The site on the bacterial addiction module toxin RelE poses a mixed chemical problem. Small nonpolar side chains on a helical surface lie among arginines, aspartates and a lysine, so a binder must cover a hydrophobic patch while accommodating charges of both signs. The binder here is a nanobody. Every structure and binding outcome comes from a computed prediction, not a measurement.

Target sequence: MRIISRRTLKEHWEIPGRADSETPLTDWYNIVRRADWADTAVVKAQFRSASFVGDRVVFNIAGNKYRLVAGIDYRYRTLYVKWVGTHAEYDRIDVREV

Starting nanobody: EVQLLESGGGLVQPGGSLRLSCAASGFTGSSLYEYWVRQAPGKGPEWVSTITWKTGSTYYADSVKGRFTISRDNSKNTLYLQMNSLRAEDTAVYYCAKGVLTDEDRIRSYRGQGTLVTVSS

Numbering is sequential along each chain and follows no antibody scheme. In the starting model, the binder's framework supplies much of the contact: Val37 rests on target Ala41, Trp47 covers target Ala41, Lys44 and Ala45, and Pro45 lies against target Asp39, which forms a salt bridge with binder Arg111. Tyr33 and Tyr35 of CDR1 meet target Gln46 and Ala45, respectively, and Tyr59 of CDR2 meets target Arg48. Asp105, Arg106 and Ile107 of CDR3 gather around target Arg34.

Each mutant is made from and compared with the current lead, initially this starting design. All substitutions are in the binder.

The first mutant has glutamate in place of Tyr59 and tryptophan in place of Asp105, and is predicted to be a far poorer binder than the current lead. Tyr59 originally lies against target Arg48, and Asp105 forms a salt bridge with target Arg34. The mutant cannot be placed reliably on the target, and the two effects cannot be separated.

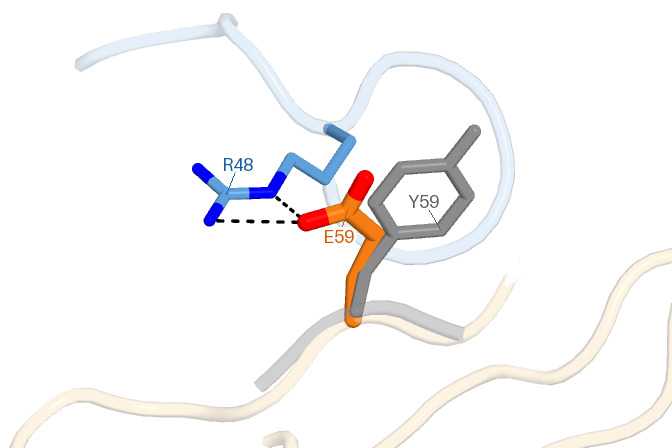
Glutamate in place of Tyr59 near target Arg48, with the old side chain gray, the new one orange and the target blue. In every panel, a dashed line is a polar contact in that particular model; only those that persist from model to model count as bonds in the text.

With asparagine in place of Ser109 in CDR3, predicted binding moves downward. Serine only grazes target Val42, whereas asparagine packs against it. However, binder Arg106 loses its packing on target Arg34, and binder Ile107 loses its backbone hydrogen bond to target Asp36. The larger side chain may make its contact at the expense of the neighboring loop.

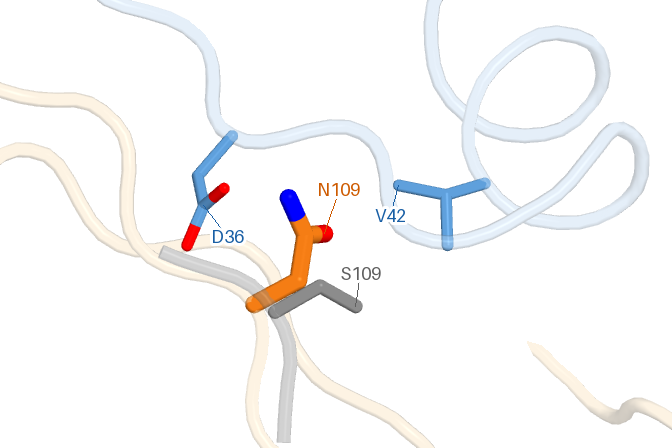
Asparagine in place of Ser109, with target Asp36 and Val42.

The interaction made with tyrosine in place of Asp105 is predicted to lose much of its strength. The carboxylate that pairs with target Arg34 is gone, and no dependable model shows what replaces that contact. Lost charge and added bulk are both possible causes.

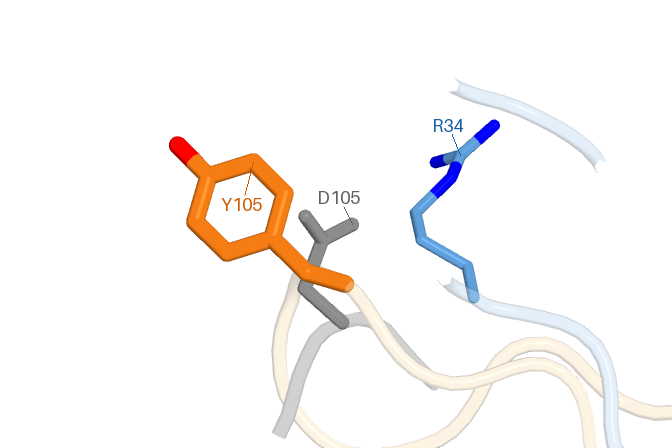
Tyrosine in place of Asp105, beside target Arg34.

Introducing serine in place of Arg106 and tyrosine in place of Ser109 is expected to lower binding sharply. Arg106 hydrogen-bonds to the backbone of target Arg33 and lies along target Arg34. Serine probably lacks that reach, and tyrosine may crowd target Val42, but the mutant's placement is too uncertain to test either idea.

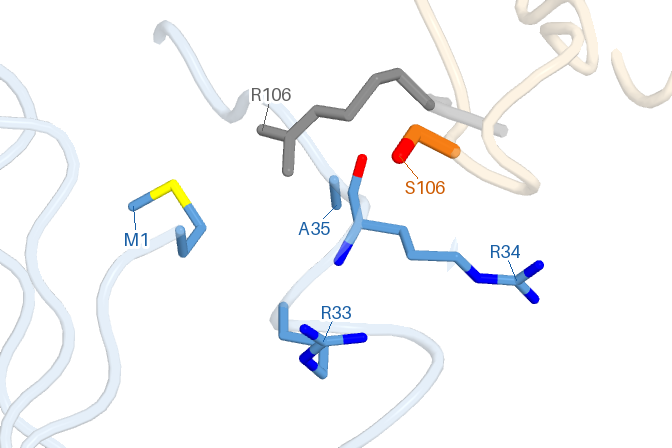
Serine in place of Arg106, overlaid on the current lead's pose near target Met1, Arg33, Arg34 and Ala35.

Against the current lead, aspartate in place of Ser109 is predicted to leave a much poorer binder. Serine's faint contact is with nonpolar target Val42. Although the new contacts are unresolved, a carboxylate here would plausibly shed water without finding a compensating partner.

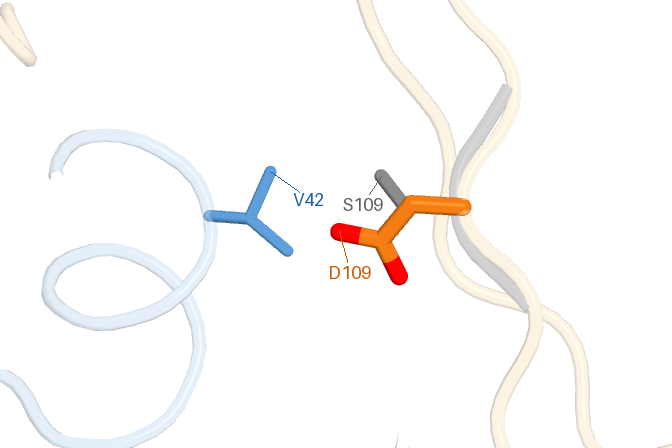
Aspartate in place of Ser109, overlaid on the current lead's pose beside target Val42.

For tryptophan in place of Thr50 with tyrosine in place of Arg106, the direction of computed binding is steeply downward. Thr50 in CDR2 just brushes target Ala45, where an indole may not fit, and tyrosine may miss arginine's hydrogen bond to target Arg33. No trustworthy complex emerges to distinguish these explanations.

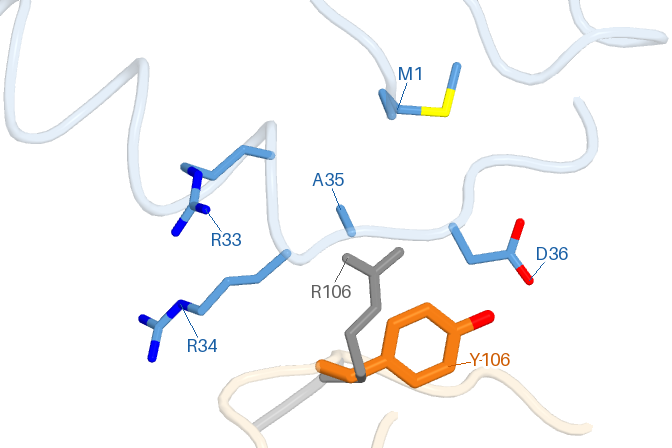
Tyrosine in place of Arg106, superposed on the current lead's pose with target Met1 and Arg33 through Asp36.

The mutant with tryptophan in place of Tyr35 makes a far weaker predicted interaction. Tyrosine sits against target Ala45, whose methyl group lets a ring approach the helix closely. The larger indole may prevent that approach, though its position is undetermined.

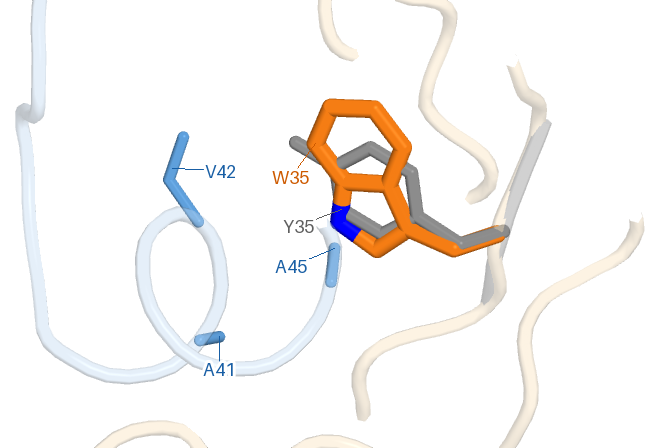
Tryptophan in place of Tyr35, superposed on the current lead's pose with target Ala41, Val42 and Ala45.

Introducing isoleucine in place of Tyr35 and phenylalanine in place of Tyr59 lowers modelled binding. A branched side chain replaces the ring facing target Ala45, and the ring facing target Arg48 loses its hydroxyl. Without a reliable arrangement for the mutant, either change could be responsible.

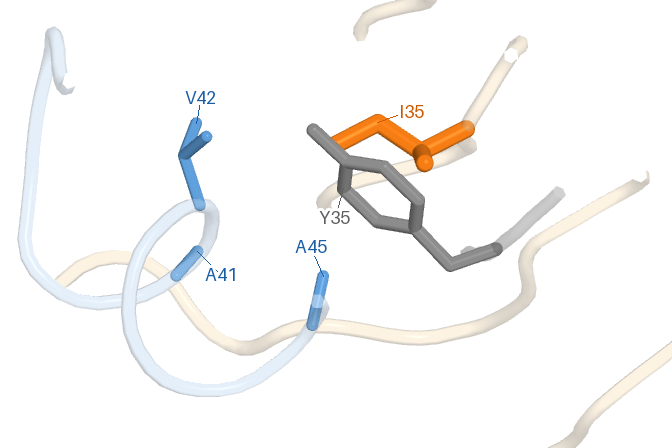
Isoleucine in place of Tyr35, near target Ala41, Val42 and Ala45.

Tyrosine in place of Arg106, together with threonine in place of Ser109, is predicted to give a far poorer binder. The guanidinium group near target Arg33 and Arg34 is removed, and a branched side chain appears near target Val42. The resulting contacts are uncertain, so neither change can be singled out.

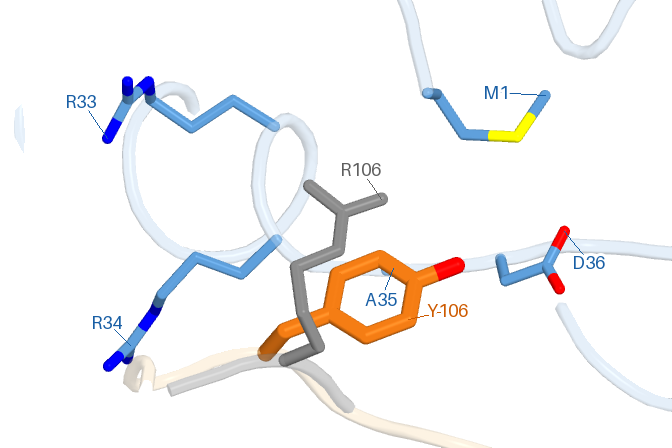
Tyrosine in place of Arg106, laid onto the current lead's pose beside target Met1 and Arg33 through Asp36.

With asparagine in place of Ile107, predicted binding falls steeply. Ile107 makes backbone-to-backbone hydrogen bonds with target Arg34 and Asp36 and also packs against that arginine. Asparagine retains the backbone groups yet yields no convincing complex, which suggests that a nonpolar side chain helps seat this stretch of CDR3.

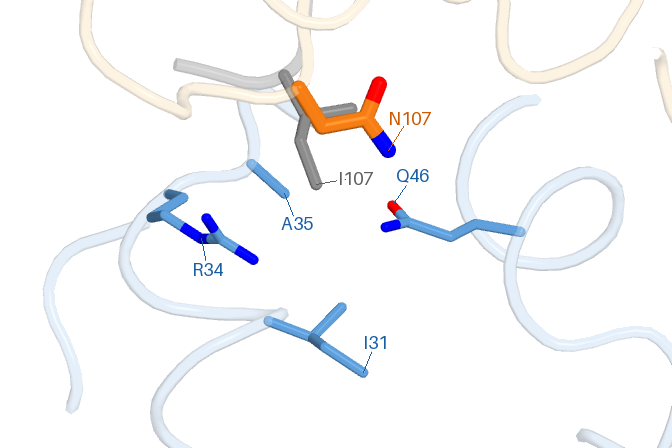
Asparagine in place of Ile107, overlaid on the current lead's pose among target Ile31, Arg34, Ala35 and Gln46.

The interaction made with serine in place of Trp53 and tyrosine in place of Arg106 loses much of its computed strength. Trp53 in CDR2 has no consistent target contact, while Arg106 engages target Arg33 and Arg34. The mutant's geometry is unsettled. Tyr106 recurs in poorly ranked mutants, which casts suspicion on it, but always alongside another substitution.

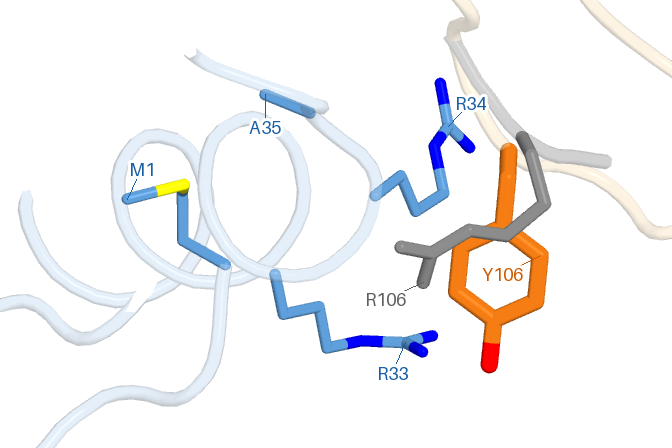
Tyrosine in place of Arg106, with target Met1, Arg33, Arg34 and Ala35.

Introducing lysine in place of Tyr59 is expected to lower binding. An aromatic ring offers target Arg48 a flat, neutral surface, whereas lysine brings a like charge. Repulsion or lost packing is a reasonable inference, although the lysine cannot be positioned with confidence.

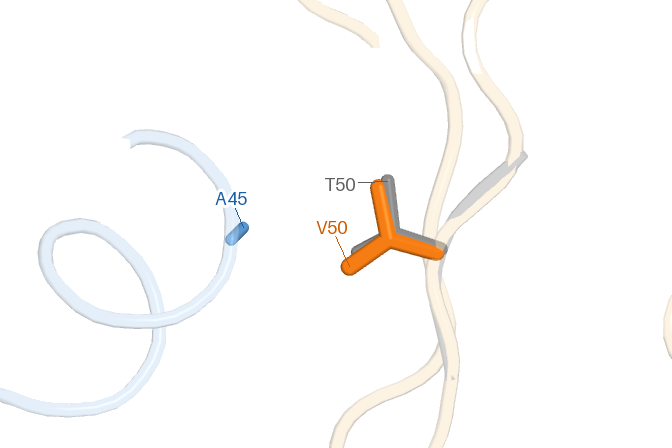
Valine in place of Thr50, overlaid on the current lead's pose beside target Ala45.

That lysine mutant comes second of two consecutive single substitutions. The one made just before it, valine in place of Thr50, is predicted to leave a far poorer binder. Threonine makes only glancing contact with target Ala45, and the mutant has no reliable placement, so the contacts do not explain so large a loss. The two side chains are similar in shape, which points to a role for the hydroxyl. Neither Val50 nor the subsequent Lys59 is retained.

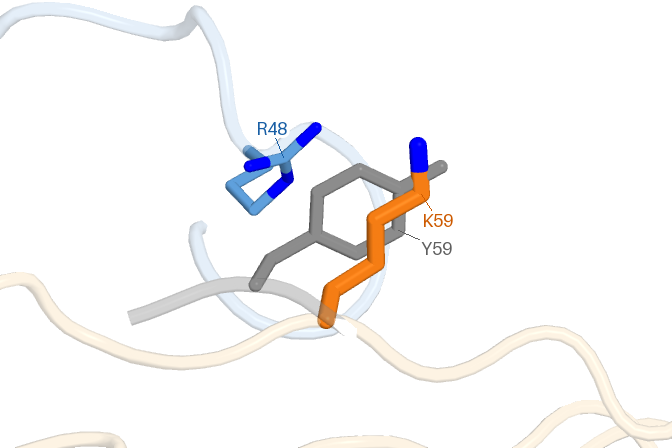
Lysine in place of Tyr59, beside target Arg48.

For serine in place of Asp105 with lysine in place of Arg106, modelled binding moves sharply downward. Serine cannot form the salt bridge to target Arg34. Lysine keeps a positive charge but may not reproduce arginine's hydrogen bond to target Arg33. The new contacts are unresolved, leaving each contribution unknown.

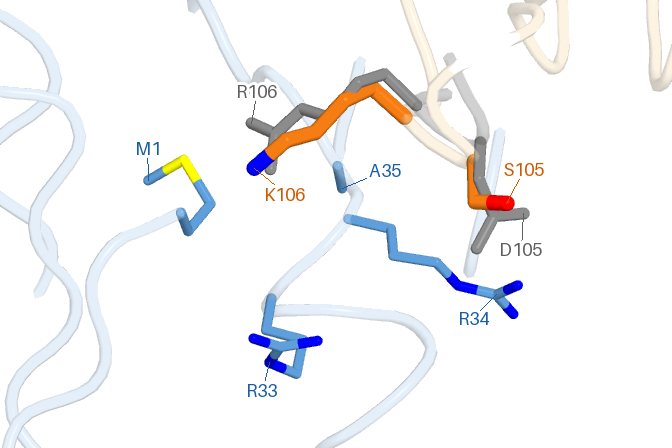
Lysine in place of Arg106 and serine in place of Asp105, with target Met1, Arg33, Arg34 and Ala35.

The interaction made with glycine in place of Asp105 is predicted to gain strength over the current lead. The salt bridge to target Arg34 gives way to a marginal contact, so the contacts alone do not explain the gain. An exposed ion pair can contribute little, and glycine may let the loop adopt a more favorable backbone conformation. Lost charge therefore seems an insufficient explanation for the earlier tyrosine result. This mutant becomes the current lead.

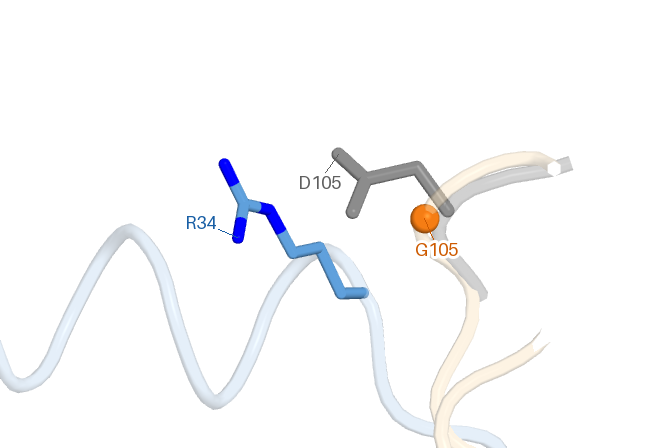
Glycine in place of Asp105, beside target Arg34.

Introducing lysine in place of Tyr35 and isoleucine in place of Gly105 is expected to lower binding greatly. Lysine puts a charge where a ring covers target Ala45, and isoleucine may restrict the loop near target Arg34. No dependable structure separates these possibilities, and the current lead keeps Tyr35 and Gly105.

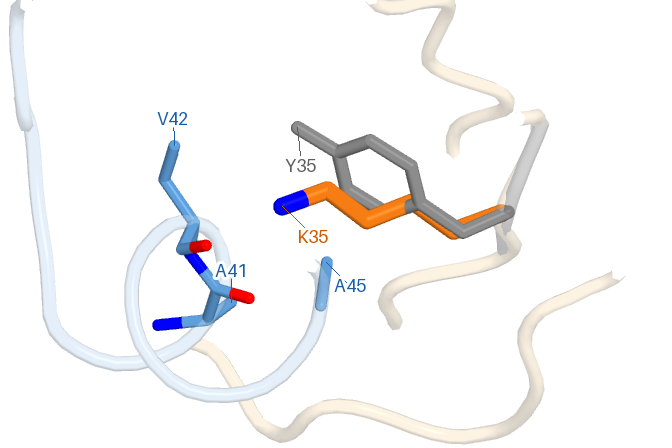
Lysine in place of Tyr35, laid onto the current lead's pose with target Ala41, Val42 and Ala45.

Against the current lead, alanine in place of Gly99 with asparagine in place of Ser109 is predicted to make a better binder. Position 99 in CDR3 has no persistent target contact before or after. Asn109 turns a light touch on target Val42 into packing, and binder Pro45 gains contact with target Ala41. Because Asn109 alone is unfavorable in the starting design, its effect may depend on Gly105 or Ala99, or Ala99 may supply the gain. Both substitutions are carried forward.

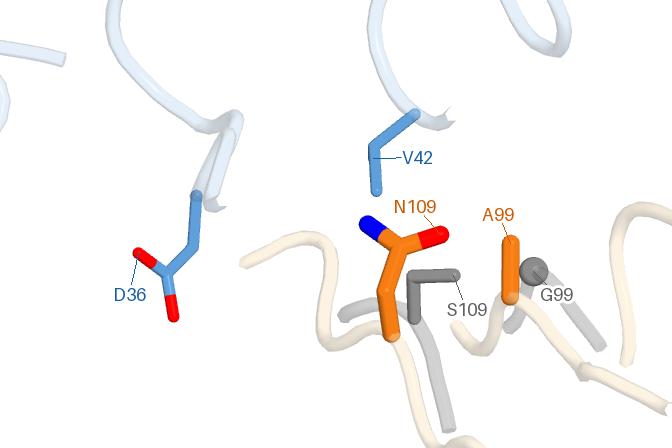
Asparagine in place of Ser109 and alanine in place of Gly99, with target Asp36 and Val42.

With glycine in place of Thr55 and threonine in place of Ser57, predicted binding shows no clear movement. Neither CDR2 position steadily contacts the target in either form, consistent with tolerance of these changes. The current lead stands.

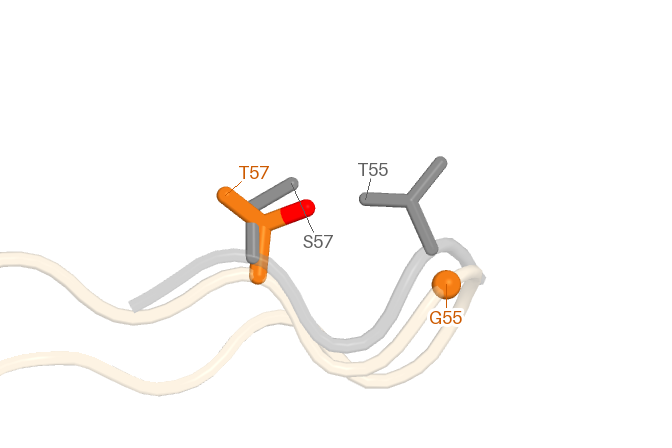
Glycine in place of Thr55 and threonine in place of Ser57, with no target residue close enough to draw.

The interaction made with valine in place of Ile107 keeps about the same predicted strength. Valine preserves the backbone hydrogen bond to target Arg34 but no longer packs against it, while binder Asn109 gains a hydrogen bond to the backbone of target Asp36. These changes may offset each other, and Ile107 is retained.

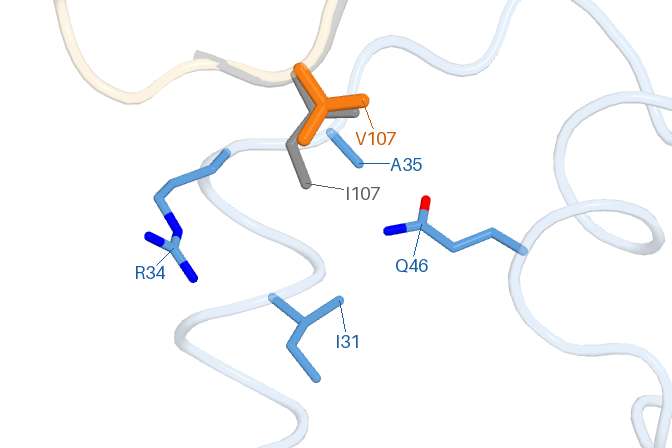
Valine in place of Ile107, among target Ile31, Arg34, Ala35 and Gln46.

The best design overall carries alanine in place of Gly99, glycine in place of Asp105 and asparagine in place of Ser109. It is predicted to bind far better than the starting nanobody, with moderate confidence in the modelled interface.

Final nanobody: EVQLLESGGGLVQPGGSLRLSCAASGFTGSSLYEYWVRQAPGKGPEWVSTITWKTGSTYYADSVKGRFTISRDNSKNTLYLQMNSLRAEDTAVYYCAKAVLTDEGRIRNYRGQGTLVTVSS

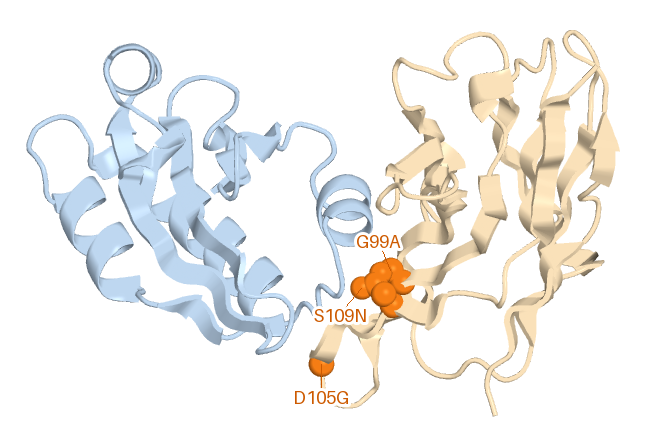
The whole final complex, with the target pale blue, the binder pale orange and side chains that differ from the start as orange spheres.

The predictions favor a binder that covers the target helix with closely fitted aromatic and nonpolar side chains. Binder Tyr33, Tyr35, Val37, Pro45 and Trp47 enclose the surface around target Ala41 and Ala45, flanked by binder Arg111 pairing with target Asp39 and binder Tyr59 lying against target Arg48. Of these, only positions 35 and 59 are varied, and every mutant lacking either tyrosine ranks lower. Nearby, binder position 50 favors threonine over valine.

In CDR3, the predictions favor glycine at 105 and a branched nonpolar residue, isoleucine or valine, at 107, where the backbone bonds to target Arg34. Asparagine at 109 covers target Val42 but is supported only in company with Ala99 and Gly105. Keeping Arg106 is prudent, although it is never changed alone and is not among the final contacts. The clearest choices to avoid in the binder are tryptophan at 35, valine at 50, lysine at 59, tyrosine at 105, asparagine at 107 and aspartate at 109, each of which lowers predicted binding on its own.